The starting design is a 74-residue minibinder with three helices, modelled against a RadC-like JAB domain-containing protein from Micromonosporaceae.

Target sequence: MSEPPVLDSPEAIEAHLSESIARADRGRRGVRFVLCDADNRVRLHCPVDDLPPRSDPADCAHTISVFAGALIASEPHGALLVALTRPGSSAVQDVDRVWFHSAYEVCAKMGVRLLGIYLMTPTDQREILLDDAL

Starting design: MKLREFLWKRAKKHKEELERVAKKYGVDLVIGDKPEELKLSYKESKEAERVYFLIWLAILMGIPYEEVEKMDKQ

Structure prediction before any mutation:
């Protein structure tokens, strides 16, 4: 029995993702959308499993906009956290870059606070930063 | 498989429920016979807008609408 985590630091985010994404799932291609309220308290963790290995940027942007829109409709001043899962190492790949740019561009356009985008692989986890996405 | 085909296959999995909910709340849902035919839009109302996003969540997550609705409430 645990209270909803508050994602107010990179350490809190990493702890939540480490606890909420089973080791077995980190090798499966997917994306997790964590919807948080105005105090960064986790309200919903939405897995999107079995994603195709390549995704068109427009489709990724659409997907982000759905969760961002749902957040806006349900949590005033809420925040969104994105976590990618896939096989392989945490070395950033082109598919990760597409999700990174889509997430930041859409959230900025819609006025949604984006807490970050993380990559959860079988071997390690990391935040994807702008320098990684270039 | 492309993400659009992925979405379309998931929408078809719960087609009857999604179409019923969409009609009830003023969401225009077309699933179609091909991935590119999948489209949603809604009338200008807070209720229709909320249901529109819940339908999309159900499609993306691959679960019944009623389960998404439960997750959305408190």
């Amino acid at each position: 029995m645990s209270e909803p985590p508050v994602l107010d630091s990179p350490e809190a985010i990493e702890a939540h993702l480490s606890e909420s994404i089973a080791r077995a799932d980190r090798g499966r291609r997917g994306v997790r959308f964590v919807l948080c309220d105005a105090d960064n308290r986790v309200r919903l963790h939405c897995p999107v499993d079995d994603l195709p290995p390549r995704s068109d940027p427009a489709d990724c942007a659409h997907t982000i906009s759905v969760f961002a829109g749902a957040l806006i409709a349900s949590e005033p001043h809420g925040a969104l956290l994105v976590a990618l899962t896939r096989p392989g190492s945490s070395a950033v790949q082109d598919v990760d870059r597409v999700w990174f740019h889509s997430a930041y561009e859409v959230c900025a356009k819609m006025g949604v606070r984006l807490l970050g985008i993380y990559l959860m692989t079988p071997t390690d986890q990391r935040e994807i930063l702008l320098d990684d996405a270039l | 498989m492309k993400l659009r085909e992925f979405l379309w296959k998931r929408a078809k999995k719960h087609k009857e429920e999604l179409e019923r909910v969409a009609k009830k709340y003023g969401v225009d849902l077309v699933i179609g016979d091909k991935p590119e035919e999948l489209k949603l839009s809604y009338k200008e109302s807070k209720e229709a807008e909320r249901v529109y996003f819940l339908i999309w969540l159900a499609i993306l997550m691959g679960i019944p609408y009623e389960e998404v609705e439960k997750m959305d409430k408190q």

Binder helix 2 lays F53, W56, L57 and L60 along the target helix that carries H62, T63, V66, F67, G69 and A70. Binder M61 and M71 reach C46 and L44 on a neighbouring target strand. From binder helix 1, L3 and F6 meet the target loop around P52, R4 forms a salt bridge with target D59, and R10 hydrogen-bonds to the backbone of target D49.

All structures and effects on binding are computed, not measured. Swaps always name binder residues, and each variant is built on and compared with the current lead, initially the starting design.

## Variant 1: F53S+L60Q

F53S+L60Q is predicted to underperform the current lead by a wide margin. F53 covers target V66, G69 and A70, while L60 rests against target T63, V66 and F67. With both made polar, the binder cannot be placed reliably. Lost hydrophobic contact is the likely cause, though the two effects cannot be separated.

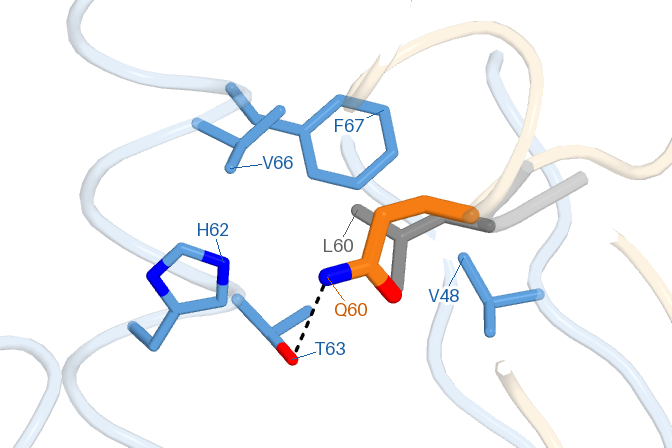
L60Q beside target V48, H62, T63, V66 and F67, with the old side chain gray, the new one orange and target residues blue. In every panel, a dashed line is a polar contact in that particular model; the description keeps to bonds found in a majority of the models.

## Variant 2: R4M+M61R

If tested, R4M+M61R should come out far behind the current lead. One swap removes the charge that pairs with target D59, and the other puts a charge where methionine meets target C46. No dependable binding arrangement emerges, and either swap could be responsible.

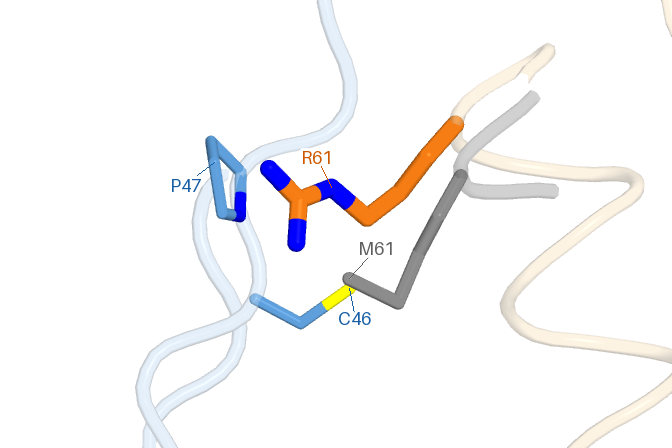
M61R beside target C46 and P47.

## Variant 3: F53D

Predicted binding is reduced after F53D, and the binder's placement becomes uncertain. The original ring lies over target V66, G69 and A70, a nonpolar patch where small side chains leave room for it. Aspartate is probably too short to cover that surface and too costly to strip of water.

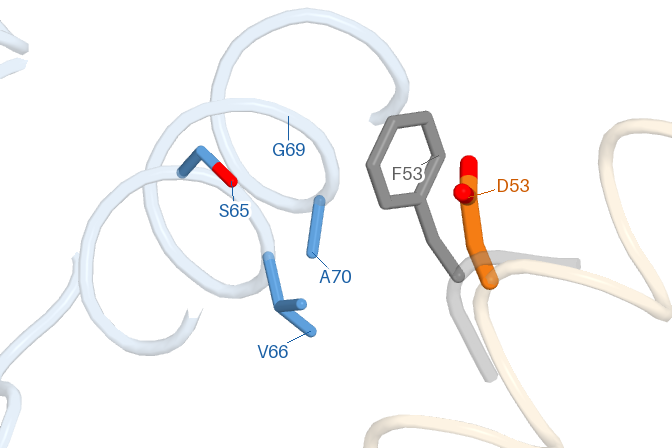
F53D beside target S65, V66, G69 and A70.

## Variant 4: L57D

The computed effect of L57D is strongly detrimental. Leucine sits against target F67 in the middle of the interface, and the aspartate variant finds no convincing fit. The position appears unable to accommodate a negative charge beside that aromatic ring.

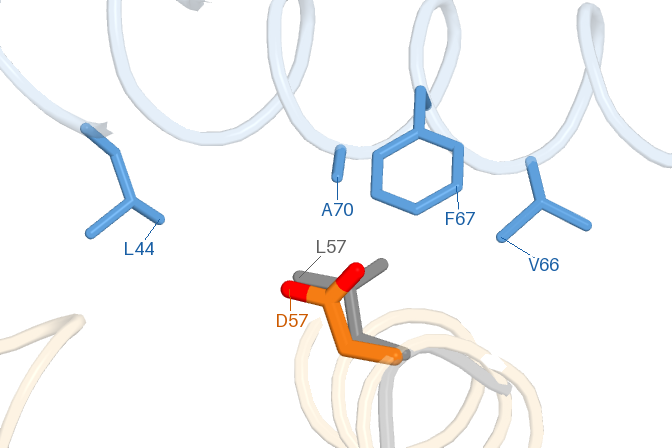
L57D, overlaid on the earlier design's pose, beside target L44, V66, F67 and A70.

## Variant 5: R4Y+L60Q

R4Y+L60Q is predicted to underperform the current lead. It gives up the salt bridge to target D59 and brings a polar amide to the site facing target V66 and F67. The new contacts cannot be resolved. Both variants containing L60Q fall behind, which casts suspicion on it without isolating it.

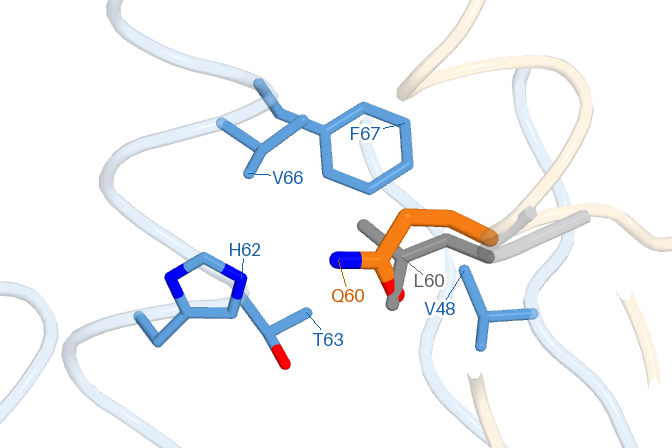
L60Q beside target V48, H62, T63, V66 and F67.

## Variant 6: Q74G

Q74G should come out about level with the current lead. The binder's last residue only grazes target R43, and glycine keeps no lasting contact, so this side chain seems to contribute little. The starting design remains the lead.

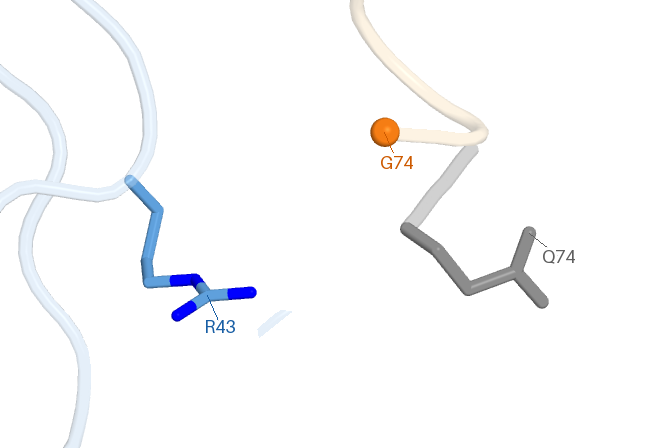
Q74G beside target R43.

## Variant 7: K2T+D72F

Predicted binding is greatly improved after K2T+D72F. Position 2 brushes target P52 both before and after. On helix 3, however, D72 has no stable partner, whereas F72 nestles among target L35, L44, A70 and S74. Covering this largely nonpolar patch between strands and helix plausibly explains the gain, although D72F is not assessed alone. Both swaps are carried forward.

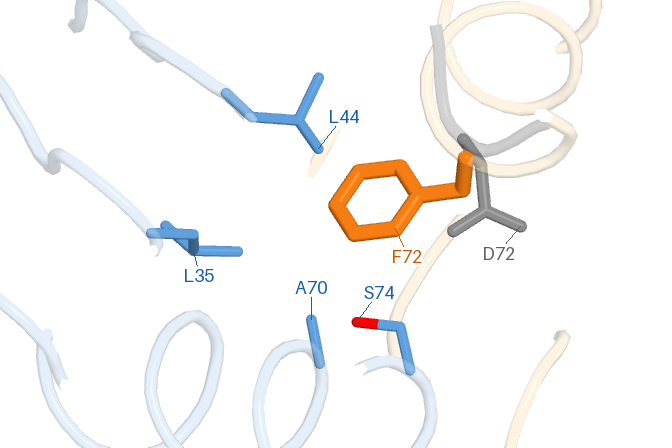
D72F beside target L35, L44, A70 and S74.

## Variant 8: F53Y+L57M

The computed effect of F53Y+L57M is favorable. Tyrosine preserves the ring's contacts with target V66, G69 and A70, while methionine keeps target F67 and A70 but leaves V66. Elsewhere, binder R50 reaches target A73 and binder M61 reaches target F67, as helix 1 sheds some contacts. A subtle reseating may underlie the gain, but neither swap clearly accounts for it. Both enter the lead.

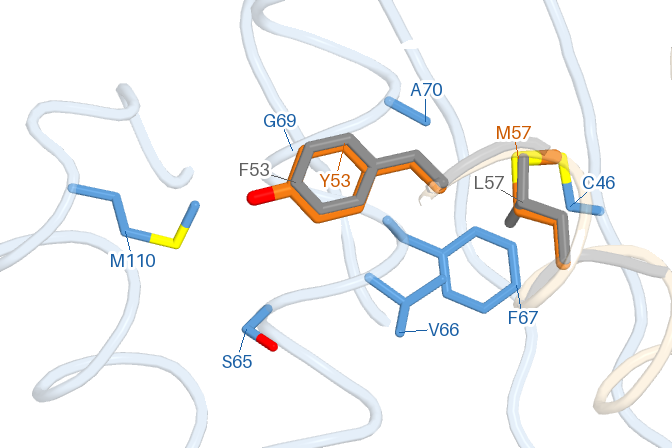
F53Y+L57M with target residues including V66, F67, G69 and A70.

## Variant 9: L3Y

L3Y is predicted to outperform the current lead. Leucine touches target P52, S55 and D59. Tyrosine instead lies against target D59 and H62 and hydrogen-bonds to H62 and to both the side chain and backbone of T63. The larger aromatic residue apparently fits well enough to outweigh the loss of binder R4's salt bridge to target D59. The swap is kept.

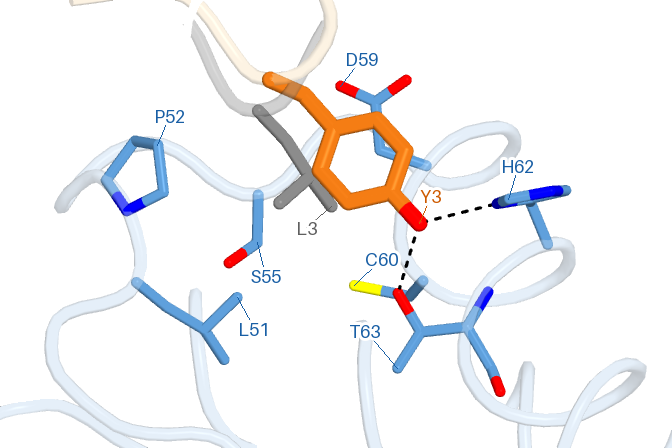
L3Y with target residues including P52, S55, D59, H62 and T63.

## Variant 10: R10F+F72Y

If tested, R10F+F72Y should come out behind the current lead. F10 cannot donate arginine's hydrogen bond to the backbone of target D49 and finds no replacement contact. Y72 leaves target L35, stays against L44 and S74, and hydrogen-bonds to the backbone of A70. Either loss could matter, and the new bond does not appear to compensate.

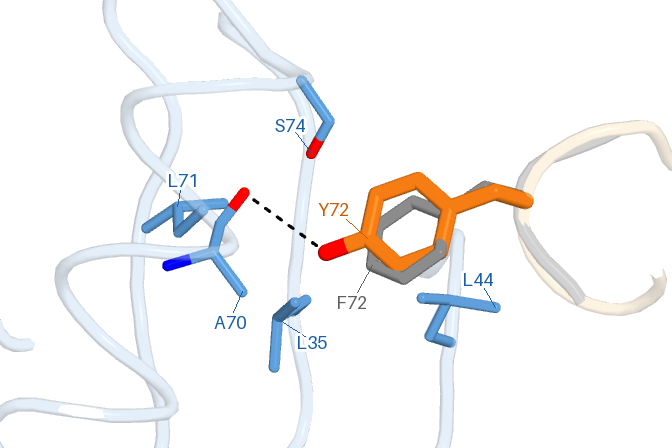
F72Y beside target L35, L44, A70, L71 and S74.

## Variant 11: M61Q+F72L

Predicted binding is essentially unchanged after M61Q+F72L. Glutamine retains target C46 and F67 but loses P47, and leucine retains target L44 but loses L35 and S74. This suggests that position 61 accepts a neutral polar chain of similar length and that position 72 need not be aromatic. Neither swap is kept.

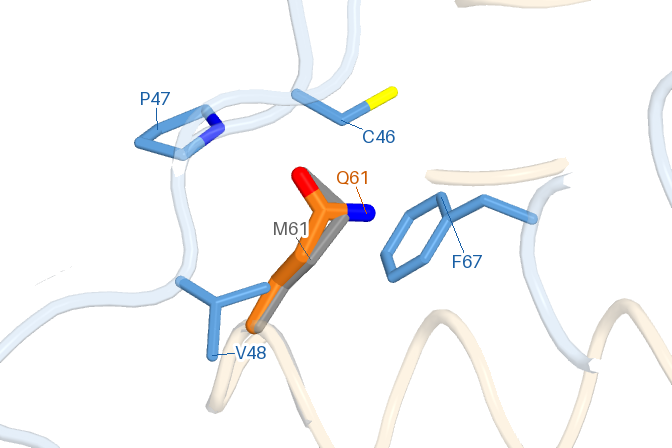
M61Q beside target C46, P47, V48 and F67.

## Variant 12: M1Y+L7R

The computed effect of M1Y+L7R is neutral. Glancing contacts become closer ones: Y1 rests on target P52, and R7 lies against target H62 and hydrogen-bonds to it. These additions bring no evident benefit, perhaps because they sit at the rim, where water competes. The lead is unchanged.

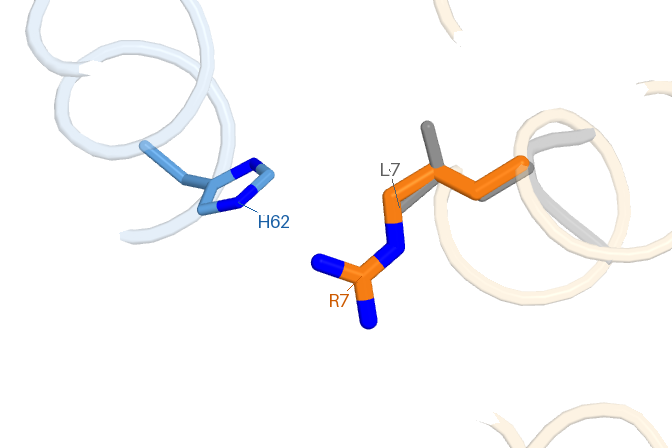
L7R beside target H62.

## Variant 13: L54V+F72Y

L54V+F72Y is predicted to perform like the current lead and is not adopted. Valine loses a marginal contact with target A70, and Y72 here touches only target L44. Binder M71 shifts from target L44 to C46, and binder R50 leaves target A73. Because F72Y is tolerated here, R10F becomes the likelier cause of the decline in variant 10.

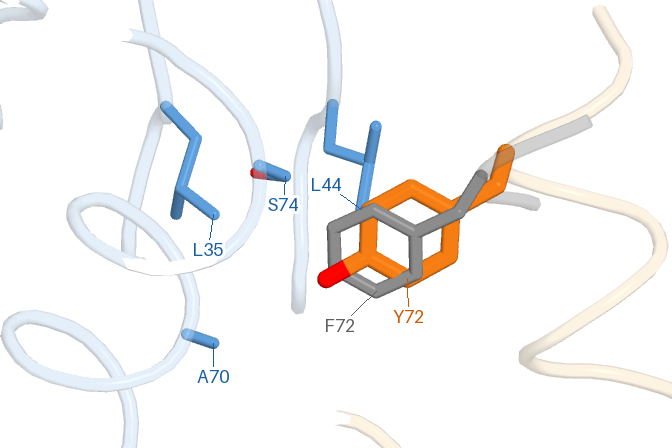
F72Y beside target L35, L44, A70 and S74.

## Variant 14: K34E+M57V

K34E+M57V should come out level with the current lead. Loop position 34 does not engage the target with either charge. Valine at 57 keeps target F67 but no longer reaches A70, which binder F72 picks up in place of target S74. A smaller nonpolar residue seems sufficient at 57, and the lead stands.

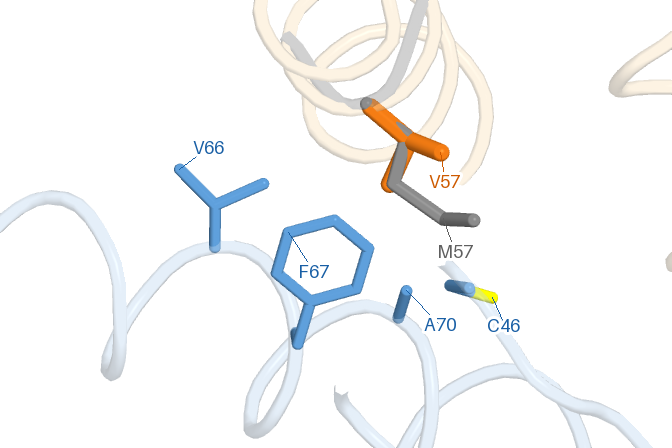
M57V beside target C46, V66, F67 and A70.

## Variant 15: Y3L+M57L

Predicted binding is reduced after Y3L+M57L, which restores two starting residues. L3 loses the hydrogen bonds to target H62 and T63 and settles against target P52, D59, C60 and W99. L57 regains target V66 and binder R4 recovers its salt bridge, while binder R50 and M61 release target A73 and F67, respectively. The decline agrees with the earlier benefit of L3Y, though M57L may contribute.

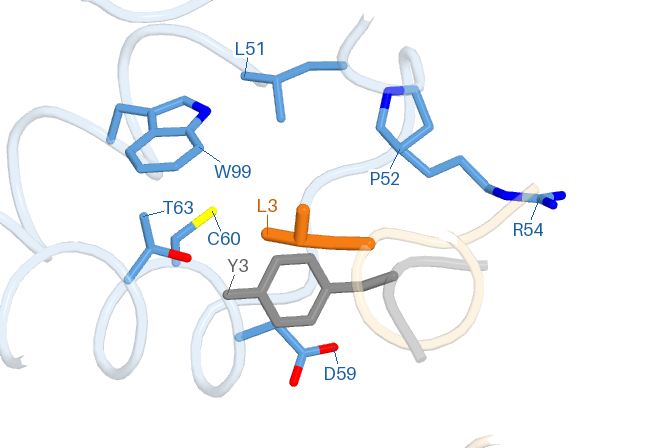
Y3L with target residues including P52, D59, C60, T63 and W99.

## Variant 16: Y3F

The computed effect of Y3F is neutral. Without the hydroxyl, the hydrogen bonds to target H62 and T63 disappear, and the ring lies against target L51, P52 and D59. Since phenylalanine matches tyrosine while leucine trails it, aromatic bulk probably matters more here than hydrogen bonding. The lead keeps Y3.

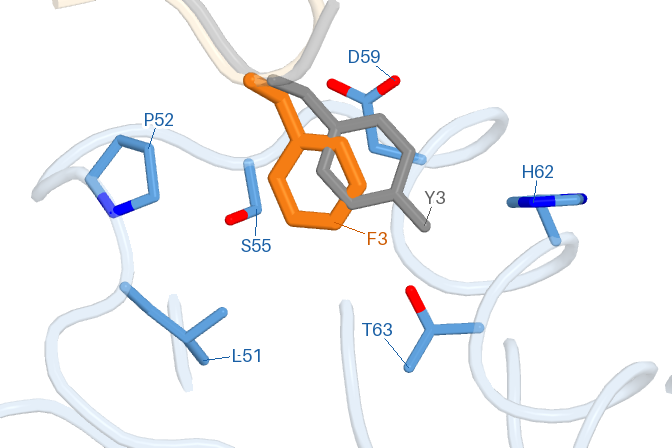
Y3F beside target L51, P52, S55, D59, H62 and T63.

## Variant 17: Y3L+R10D

Y3L+R10D is predicted to underperform the current lead. L3 touches target P52 and D59 but loses H62 and T63, D10 loses the bond to the target D49 backbone, and binder F6 lifts off target L51 and P52. Helix 1 thus appears to loosen. Aspartate may also be repelled by target D49 and D50, although Y3L alone could explain the decline.

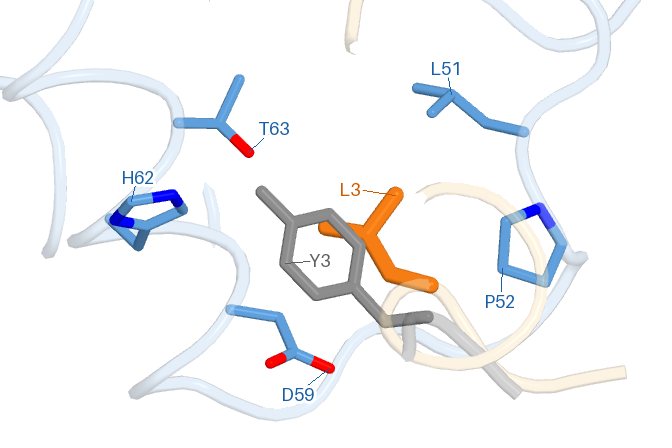
Y3L beside target L51, P52, D59, H62 and T63.

## Variant 18: L60M

If tested, L60M should come out level with the current lead. Methionine preserves leucine's contacts with target V48, T63, V66 and F67 and adds H62. Set against the glutamine variants, this suggests that nonpolar character matters more than exact shape. L60 is retained.

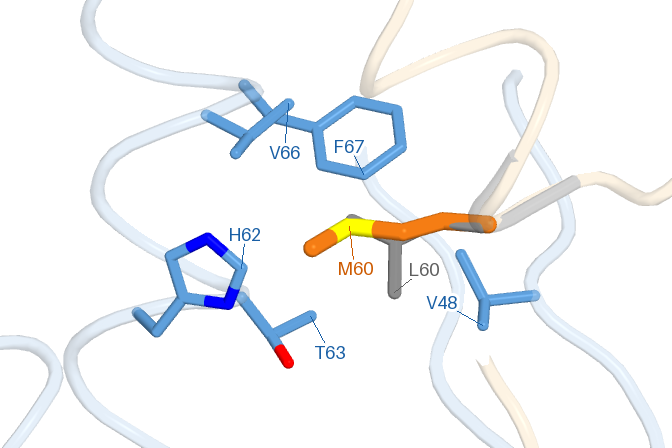
L60M beside target V48, H62, T63, V66 and F67.

## Variant 19: Y53W+M61F

Predicted binding is reduced after Y53W+M61F. Tryptophan covers the same patch as tyrosine and extends to target S65 and M110, while F61 keeps target C46 and F67 but loses P47. The contacts do not clearly explain the result. One or both larger side chains may be too bulky for helix 2 to sit comfortably.

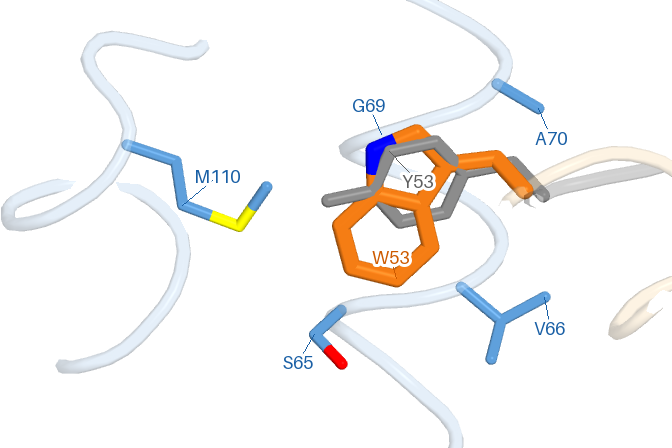
Y53W beside target S65, V66, G69, A70 and M110.

## The final design

The best design overall is variant 9, which carries K2T+L3Y+F53Y+L57M+D72F. Its interface is confidently modelled, and it is predicted to bind far better than the start.

Final sequence: MTYREFLWKRAKKHKEELERVAKKYGVDLVIGDKPEELKLSYKESKEAERVYYLIWMAILMGIPYEEVEKMFKQ

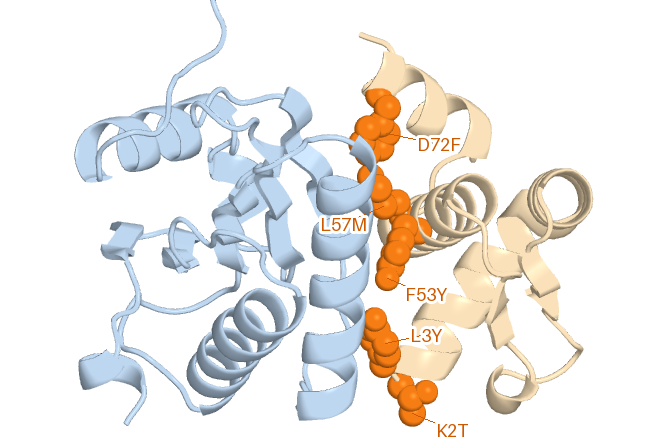
The whole final complex, with the target pale blue, the binder pale orange and side chains that differ from the start as orange spheres.

## What the target favors

The predictions favor a hydrophobic face on binder helix 2 against target V66, F67, G69 and A70. Position 53 suits tyrosine or phenylalanine, 57 a nonpolar residue such as methionine or valine, and 60 leucine or methionine. Position 61 accepts a flexible, uncharged methionine or glutamine. Binder F6, W56 and M71 also line the interface but are never varied.

On either side of this core, the predictions favor an aromatic ring at binder position 3, near target D59, and phenylalanine at 72 against target L44, with leucine or tyrosine apparently tolerated there. Arginine at 10 is probably worth keeping for its bond to the target backbone, whereas the salt bridge from binder R4 appears dispensable. Swaps at binder positions 1, 7, 34, 54 and 74 show little effect.

The clearest thing to avoid is aspartate at 53 or 57, and leucine is a weaker choice than an aromatic ring at 3. Paired swaps also argue, less directly, against serine at 53, glutamine at 60, arginine at 61, aspartate at 72, and enlarging 53 and 61 together.